# Effects of CDR swaps in an antibody Fv against a bacterial nucleotidyltransferase domain protein

The target is the polymerase beta nucleotidyltransferase domain-containing protein from Bacteria.

Target sequence: MTPQHYPEDQLKADILSIAKKHFDLLTTKIFIFGSRATDKGDDRSDIDLGIESNPPISLDSLQKFKEELDNLNTLYTIDVVNFNQVSSEFNKVASQKKIYLN

Starting Fv, VH and VL: VH: QVQLQESGPGLVKPSQTLSLTCTVSAYSINDNRSSNWIRQHPGKGLEWIGYIFYDGRTLYNPSLKSRVTISRDTSKNQFSLKLSSVTAADTAVYYCARPESGDTSLSWGQGTTLTVSS VL: DIQMTQSPSSLSASVGDRVTITCRASQNIVNFLAWYQQKPGKVPKPLIYSASNLQSGVPSRFSGSGSGTDFTLTISSLQPEDVATYFCHQSFNGTFTFGAGTKLELK

Co-folded model of the target and the binder:
């Protein structure tokens, strides 16, 4: 399978376009974290996408968001993590390296 | 196209409860977006009062929280503000505001003036 | 509670001038800042979202910059129709806070 290069700015825009359908982007934060937040030179890694909202987002909206992300024409796996449900230890580590999309 | 419309009494006496309603047209408030009340005192800046989501959860400005109730009626596609124990300091233009689908900014109603006077 | 300090509170400028208006947040809000324009007798209109992104239909003479705590709205060449009050708005922590506003007038 030939890798398809997906420009970072286009990927961010497409993720945000999908998010706008399902969330209030004034109250919902969407960000990349983990290895992709620290390593801009490797487009082949899985993408860890964090979502955090006050009040918390609905499970139905989160599921529909994940389904629409899976339809993007990309070789990346986009792993969506609901930061309202992570441990304080996970949050502490992940919050050191966030790139906000909104 | 008018999507948000405030309605209310215009004049309220001190110590009474202000009650305002926002009627939303063109789309349902039963979505994952905040339904906001914001006010503007004469010649002054904007003060956020609070918001409600479709599931009934609210968040209020801490300076007003003890006097504020925001509610919604999804069957009428409306949300409402009650502000208790009003004084002349509550005289303002009251706006309802919601982000539209896909927007990262608020869409504002036309505003309704409320005067607190004896 | 996040406070937004907006300056100046008012200014006068001539047509063609470069105008800058600033907001400072009491804590890091990343880029969760919007700018609104309110012309006299009108409702607020969005100009800038996410600190630097121009809202659709807004003239390109408007721009936003900054991140973290310090933010700037710039009008590159002032036009007569830009007479308005300008507000910043933070949305980082679930509550919304507006700056006190900057009233812009023509000289």
């Amino acid at each position: 399978m030939t890798p398809q290069h997906y420009p970072e700015d286009q990927l961010k825009a497409d993720i945000l376009s999908i998010a706008k359908k399902h969330f209030d982007l004034l109250t919902t934060k969407i960000f990349i974290f983990g290895s992709r937040a620290t390593d801009k030179g490797d487009d082949r890694s899985d993408i860890d996408l964090g979502i955090e909202s006050n009040p918390p987002i609905s499970l139905d909206s989160l599921q529909k968001f994940k389904e629409e992300l899976d339809n993007l024409n990309t070789l990346y796996t986009i792993d969506v993590v609901n930061f309202n449900q992570v441990s304080s230890e996970f949050n502490k580590v992940a919050s050191q390296k966030k790139i906000y999309l909104n | 196209q008018v999507q948000l419309q405030e309605s209310g009494p215009g004049l309220v006496k001190p110590s009474q409860t202000l009650s305002l309603t926002c009627t939303v047209s063109a789309y349902s408030i039963n979505d994952n977006r905040s339904s906001n009340w914001i006010r503007q005192h004469p010649g002054k800046g904007l003060e956020w009062i609070g918001y409600i989501f479709y599931d009934g959860r609210t968040l209020y400005n801490p300076s007003l929280k003890s006097r504020v109730t925001i509610s919604r009626d999804t069957s009428k596609n409306q949300f409402s503000l009650k502000l208790s124990s009003v004084t002349a300091a509550d005289t303002a233009v009251y706006y309802c505001a919601r982000p539209e689908s896909g927007d990262t900014s608020l869409s504002w109603g036309q505003g309704t003036t409320l005067t607190v006077s004896s | 509670d996040i406070q937004m300090t907006q300056s100046p509170s008012s200014l006068s400028a001539s047509v063609g001038d470069r105008v800058t208006i600033t907001c400072r947040a009491s804590q890091n809000i990343v880029n969760f800042l919007a700018w609104y324009q309110q012309k006299p007798g009108k409702v607020p209109k969005p100009l800038i979202y996410s600190a630097s992104n121009l809202q659709s239909g807004v003239p390109s003479r408007f721009s936003g910059s900054g991140s973290g705590t310090d933010f700037t709205l710039t009008i590159s060449s002032l036009q007569p129709e830009d007479v308005a009050t300008y507000f910043c708005h933070q949305s980082f922590n679930g509550t919304f806070t507006f700056g006190a506003g900057t009233k812009l007038e023509l000289k």

Nothing here was measured in a laboratory: the structures are computed, and each effect is called from how a structure prediction model scores the interface. Antibody residues are numbered sequentially along each chain.

1. The first mutant carries the single swap S50G in CDR-L2 of VL, and it ranks about the same as the reference, here the starting design. VL S50 makes only a slight contact with target N102, and glycine makes none that lasts. The hydrogen bond from the VL N31 side chain to the backbone of N102 also disappears. Since S50 contributes so little, its removal probably costs little. The reference is unchanged.

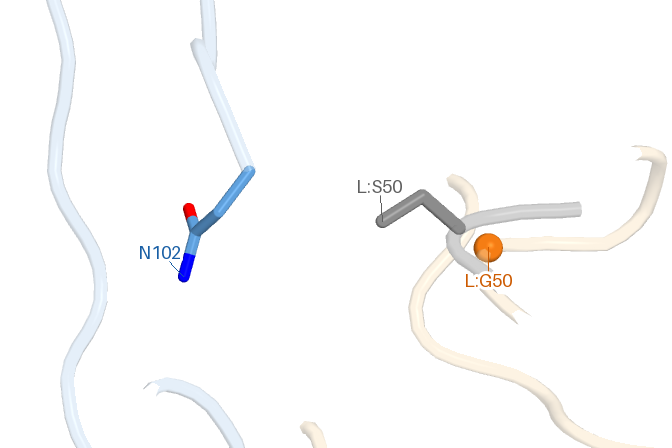
Close-up of VL S50G near target N102, with the old side chain in gray, the new one in orange and the target in blue. Each close-up shows one of several predicted models, with close polar atoms joined by dashes; some don't hold up in repeat predictions, and the text doesn't count them.

2. VL N31Y, a single swap in CDR-L1, is expected to be a far weaker binder. In the reference, the N31 side chain hydrogen-bonds to the backbone of target N102; tyrosine leaves only faint contacts with Y100 and N102. The lost bond cannot be the whole story, because S50G loses it too without a drop in rank. The much larger tyrosine probably fits poorly here. The swap is dropped.

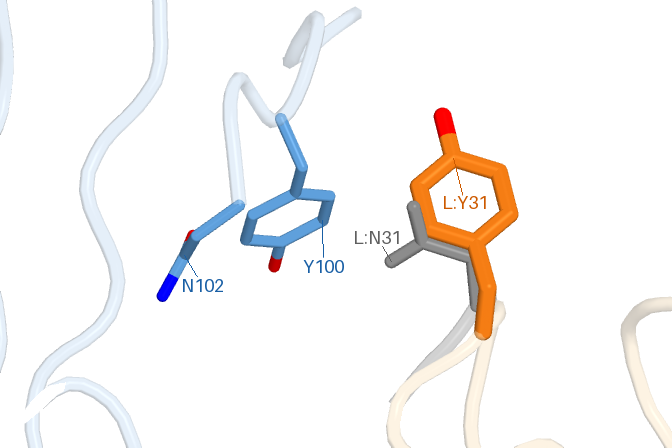
Close-up of VL N31Y near target Y100 and N102.

3. Next come VH R33N/T104M with VL F32Y, in CDR-H1, CDR-H3 and CDR-L1, and this mutant ranks better than the reference. VH R33 gives up a hydrogen bond to the backbone of target K20 and its packing on D24, leaving N33 with light contacts to F23 and D24. VH M104 reaches L16, L25 and N102, where threonine met only L25. VL Y32 keeps the contacts of phenylalanine with K29, Y100 and N102 and adds hydrogen bonds to N102, while the one from VL N31 is lost. Methionine's longer, greasy side chain plausibly suits the leucines, but the three swaps are not separated. All three carry forward into the new reference.

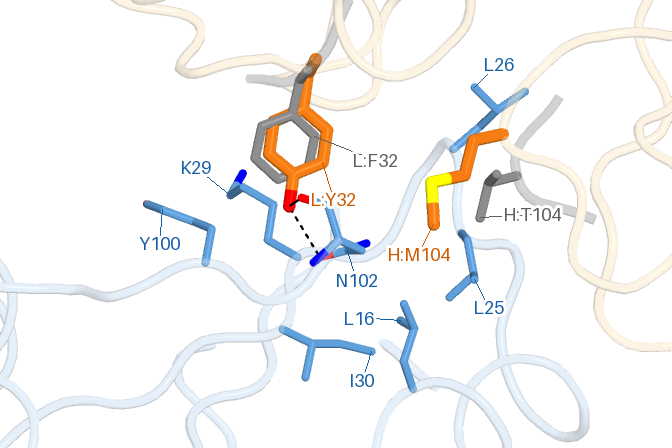
Close-up of VL F32Y and VH T104M with target L16, L25, L26, K29, I30, Y100 and N102.

4. VH T58R/D103Y/L106Y combines one CDR-H2 swap with two in CDR-H3, and it ranks far worse. VH R58 loses the slight touch that threonine had on target P55. VH Y103 gains packing on L25, and Y106 still packs on L26 as leucine did. Nearby, however, VL S91 no longer packs on L26, nor VL F96 on T27. Two added tyrosines may crowd the light chain away from this greasy patch, though the swaps cannot be told apart. The reference stays.

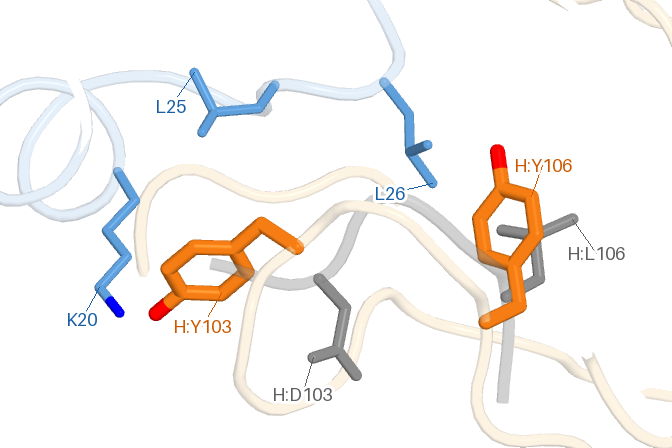
Close-up of VH D103Y and L106Y with target K20, L25 and L26.

5. With VH Y51F/R57K in CDR-H2 and VL F92Y in CDR-L3, the mutant is predicted to bind about as well as the reference. VH F51 still packs on target T27 and P55 but lacks the hydrogen bond that the tyrosine side chain makes to the backbone of N54. VH K57 trades a hydrogen bond to the backbone of P56 for packing on P55. VL Y92 keeps every contact of F92 with K29. The retained aromatic surface at 51 may be what preserves the rank. None of the three is adopted.

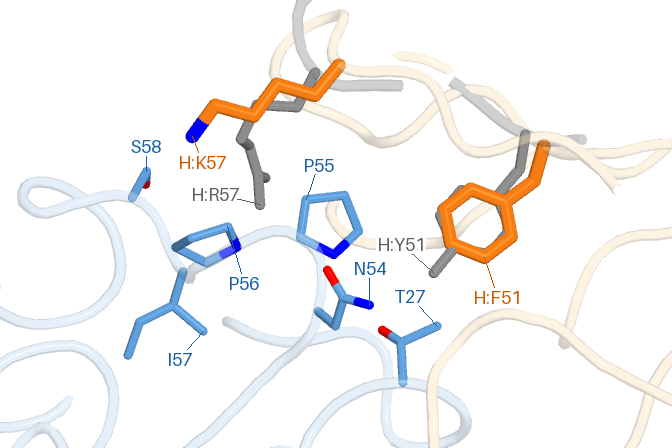
Close-up of VH Y51F and R57K with target T27, N54, P55, P56, I57 and S58.

6. A single swap in CDR-L1, VL Y32R, gives a mutant that ranks better. Tyrosine packs on target K29, Y100 and N102 and hydrogen-bonds to N102. Arginine gives up Y100 but still packs on K29, and its side chain hydrogen-bonds to the backbones of L25, L26 and N102. In CDR-H3, VH S101 gains a hydrogen bond to the backbone of K20 and M104 packs on L26, while P99 leaves L26. The likely advantage is arginine's length and its capacity for several hydrogen bonds at once. R32 joins the reference.

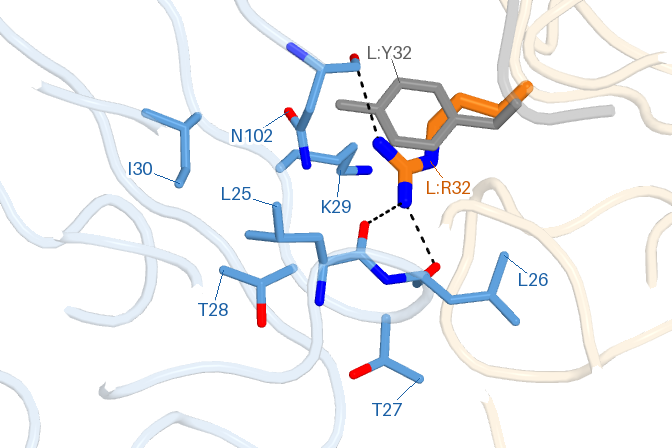
Close-up of VL Y32R with target L25, L26, T27, T28, K29, I30 and N102.

7. VH N32D/S34Y in CDR-H1, together with VL N31I in CDR-L1, makes a far weaker predicted binder. In the reference, VH N32 hydrogen-bonds to the backbones of target K21 and H22, packs on H22 and F23, and pairs backbone to backbone with D24. VH S34 bonds to D24 through both its backbone and its side chain, and VL N31 only grazes N102. The model cannot place the mutant reliably, so there are no new contacts to compare. Tyrosine is much bulkier than serine and may not fit at 34, but the blame cannot be divided. The reference stands.

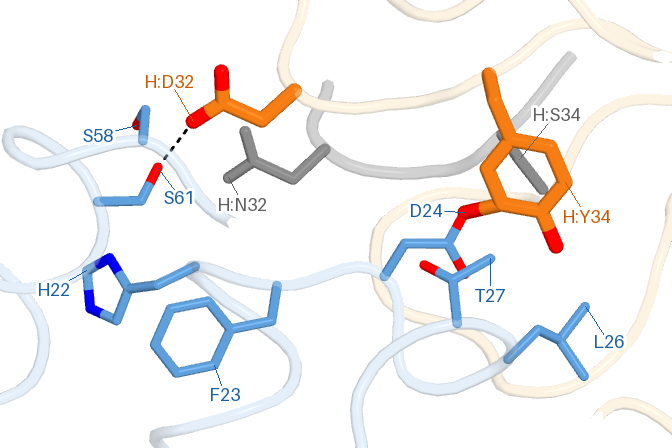
Close-up of VH N32D and S34Y with target H22, F23, D24, L26, T27, S58 and S61.

8. VH Y51L/L59F in CDR-H2 and VL R32Q in CDR-L1 form a mutant that ranks worse. VH L51 retains packing on target P55 but loses T27 and the hydrogen bond to the backbone of N54; F59 keeps N54 and loses P55. VL Q32 still bonds to the backbone of N102 and gains a hydrogen bond to K29, but no longer reaches L25 or L26. The contacts of VH S101 with K20 and of M104 with L26 go as well. Glutamine is shorter than arginine and uncharged, which may explain part of the drop. These swaps are set aside.

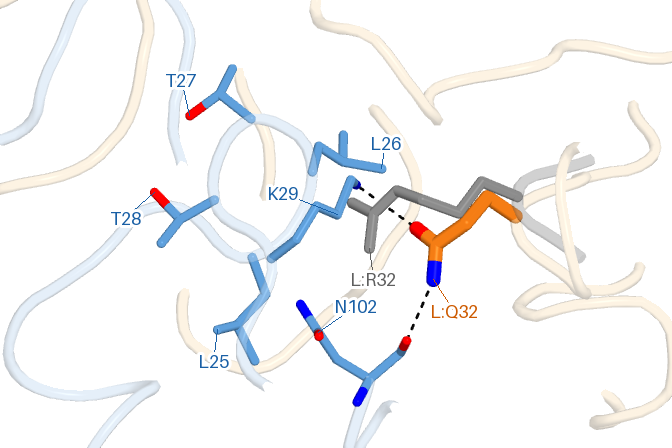
Close-up of VL R32Q with target L25, L26, T27, T28, K29 and N102.

9. VH G102D, alone in CDR-H3, is expected to be a weaker binder. Glycine lightly touches target K20 and L25; aspartate touches only K20. VH Y54 gains hydrogen bonds to S58 and S61, and P99 packs on L26. Against that, N32 loses its bond to the backbone of H22, S101 its bond to the backbone of K20, and M104 its packing on L26. An acidic group near a lysine might look favorable, so the added bulk in the loop is the likelier problem. Glycine remains.

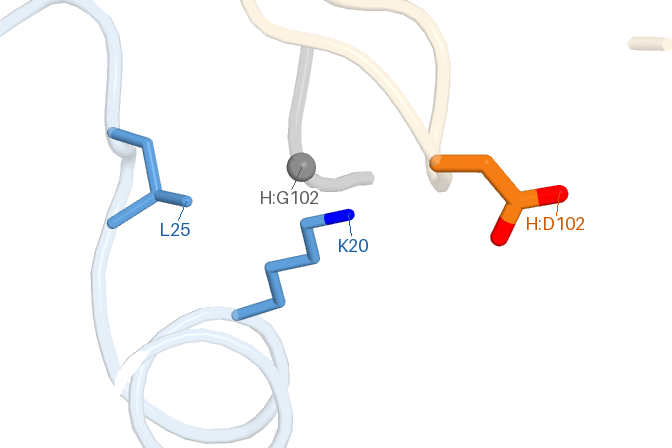
Close-up of VH G102D with target K20 and L25.

10. VH T58S in CDR-H2 leaves the predicted rank about where it was. Both side chains make only a faint contact with target P55. The two are small, polar and alike, so a flat result is unsurprising. The reference keeps threonine.

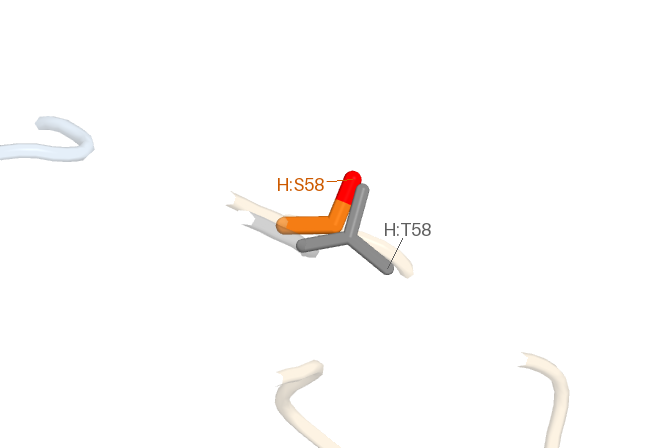
Close-up of VH T58S, with no target residue close enough to be drawn.

11. VH G102E with VL F92Y/G94S, all in the third CDR loops, ranks far worse. VL S94 gains a hydrogen bond to target N54 and packs on it, and Y92 holds K29 just as F92 does. VH E102, however, has no lasting contact; S101 loses the backbone of K20, M104 loses L26, and F53 loses D24. As with aspartate, a larger charged residue at 102 may disturb the heavy-chain loop, although G94S could also contribute. No swap is kept.

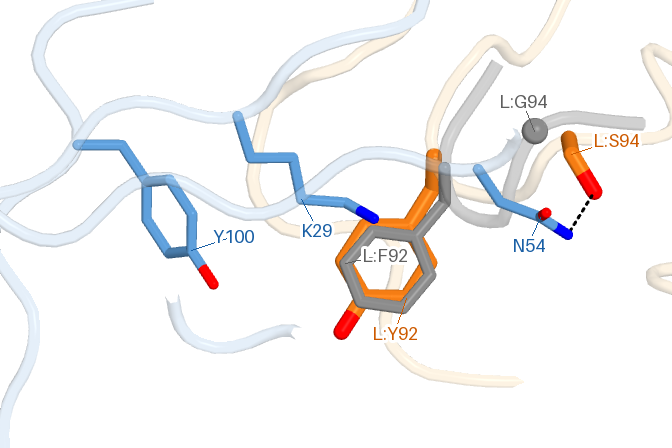
Close-up of VL F92Y and G94S with target K29, N54 and Y100.

12. VH Y51D/S101H/D103E, spanning CDR-H2 and CDR-H3, is a far weaker predicted binder. Y51 packs on target T27 and P55 and bonds to the backbone of N54, S101 bonds to the backbone of K20, and D103 lightly touches L25 and L26. No trustworthy placement emerges for the mutant. Aspartate, small and charged, cannot replace tyrosine's aromatic surface, a plausible but unisolated cause. The reference holds.

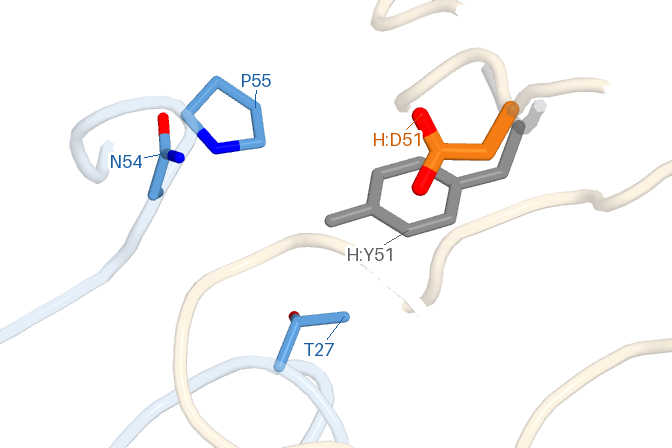
Close-up of VH Y51D, laid onto the earlier design's pose, with target T27, N54 and P55.

13. VH N32L/G102Q/D103Y, in CDR-H1 and CDR-H3, falls far below the reference in rank. L32 keeps its packing on target H22 and its backbone pairing with D24, but loses F23 and the side-chain hydrogen bonds to the backbones of K21 and H22. Q102 barely meets K20, and Y103 settles on nothing. VH S101 loses K20 and VL N93 loses N54, while VH P99 gains L26. Leucine's side chain cannot hydrogen-bond, which probably hurts at 32, with the other swaps as possible partners. All three are discarded.

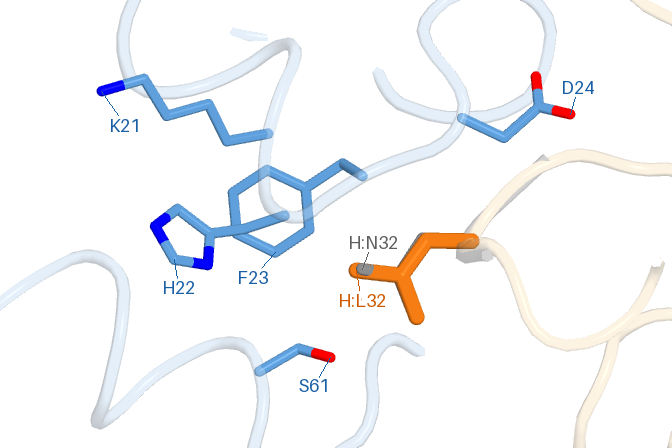
Close-up of VH N32L with target K21, H22, F23, D24 and S61.

14. VH N33Q, a single swap in CDR-H1, ranks about the same. Asparagine lightly touches target F23 and D24, and glutamine adds an equally light touch on K20. The side chains share the same polar group and differ only in length, which seems to matter little here. N33 stays.

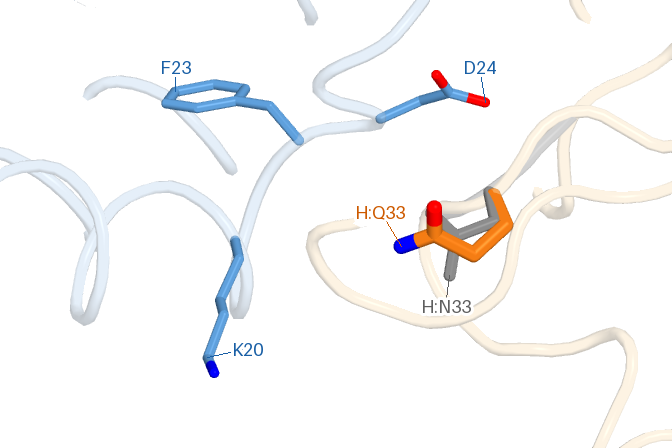
Close-up of VH N33Q with target K20, F23 and D24.

15. VH L59H/G102I with VL N93Q is expected to bind far more weakly. L59 packs on target N54 and P55, G102 grazes K20 and L25, and the backbone of VL N93 hydrogen-bonds to N54. The mutant has no dependable predicted pose, so its contacts explain nothing directly. Bulky isoleucine in place of glycine is one suspect among three. The reference is retained.

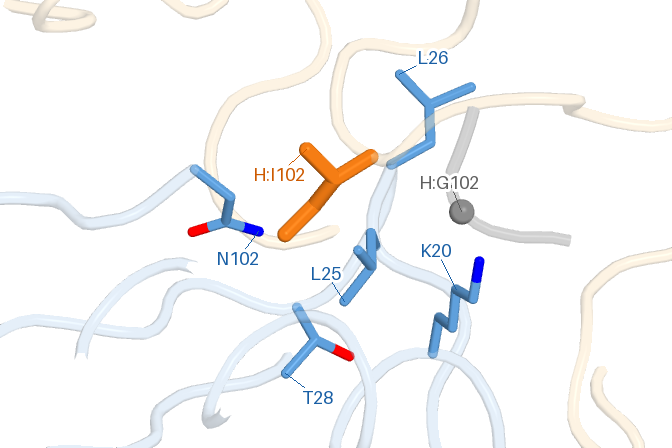
Close-up of VH G102I, laid onto the earlier design's pose, with target K20, L25, L26, T28 and N102.

16. VH D55N/G102I/D103T, in CDR-H2 and CDR-H3, also ranks far worse. D55 barely meets target S58, and G102 and D103 have only light contacts with K20, L25 and L26. Again the model settles on no reliable placement. Such weak direct contacts do not account for so large a drop; isoleucine's bulk at 102 may upset the loop itself. The swaps are rejected.

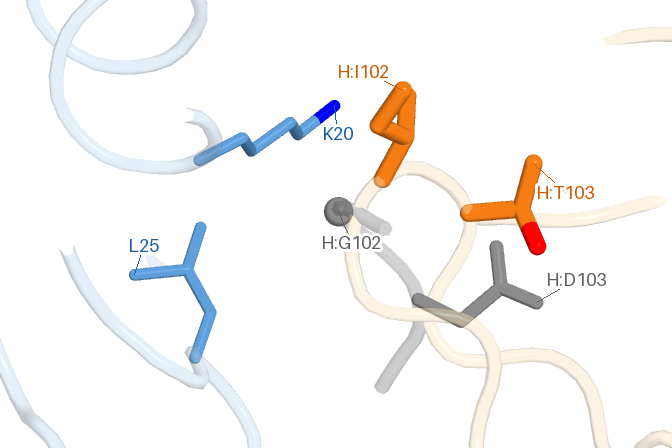
Close-up of VH G102I and D103T with target K20 and L25.

The best design overall is the mutant from paragraph 6, which combines VH R33N/T104M with arginine at VL 32. It ranks better than the starting design, and its predicted interface is moderately confident.

Final Fv, VH and VL: VH: QVQLQESGPGLVKPSQTLSLTCTVSAYSINDNNSSNWIRQHPGKGLEWIGYIFYDGRTLYNPSLKSRVTISRDTSKNQFSLKLSSVTAADTAVYYCARPESGDMSLSWGQGTTLTVSS VL: DIQMTQSPSSLSASVGDRVTITCRASQNIVNRLAWYQQKPGKVPKPLIYSASNLQSGVPSRFSGSGSGTDFTLTISSLQPEDVATYFCHQSFNGTFTFGAGTKLELK

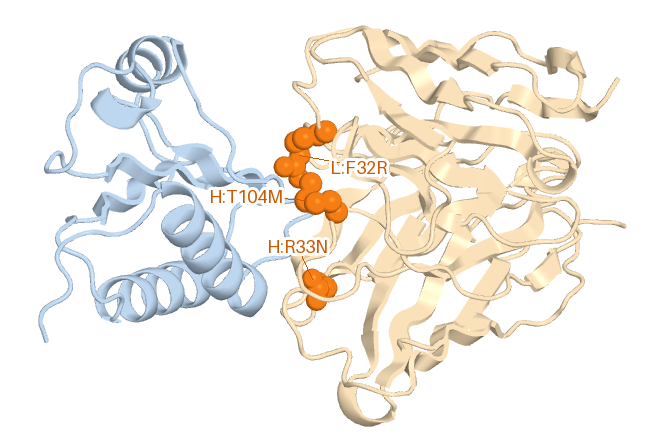
The whole final complex, with the target in pale blue, the binder in pale orange and the side chains that differ from the start as orange spheres.

**What this target wants from a binder**

The predictions favor a long, hydrogen-bonding side chain at VL 32, where arginine reaches the backbones of target L25, L26 and N102. It outranks tyrosine in a direct comparison; glutamine appears only in a weaker combination. At VH 104, methionine suits the greasy L25 and L26, though its benefit was never isolated.

VH 102 favors glycine: aspartate alone ranks worse, and every combination with a larger residue there ranks far worse. VH N32 and S34, which hold the stretch from K21 to D24, are best left polar and compact, and VH 51 aromatic, since phenylalanine is tolerated in combination while mutants with leucine or aspartate fall. These three lessons rest on combined swaps. VL 31 should not become tyrosine.

VH 33 and VH 58 tolerate small polar changes, and VL 50 accepts glycine, so they offer little to gain from such swaps. The predictions advise against adding bulk in CDR-H3 beside K20 and L25, even where a new contact looks attractive.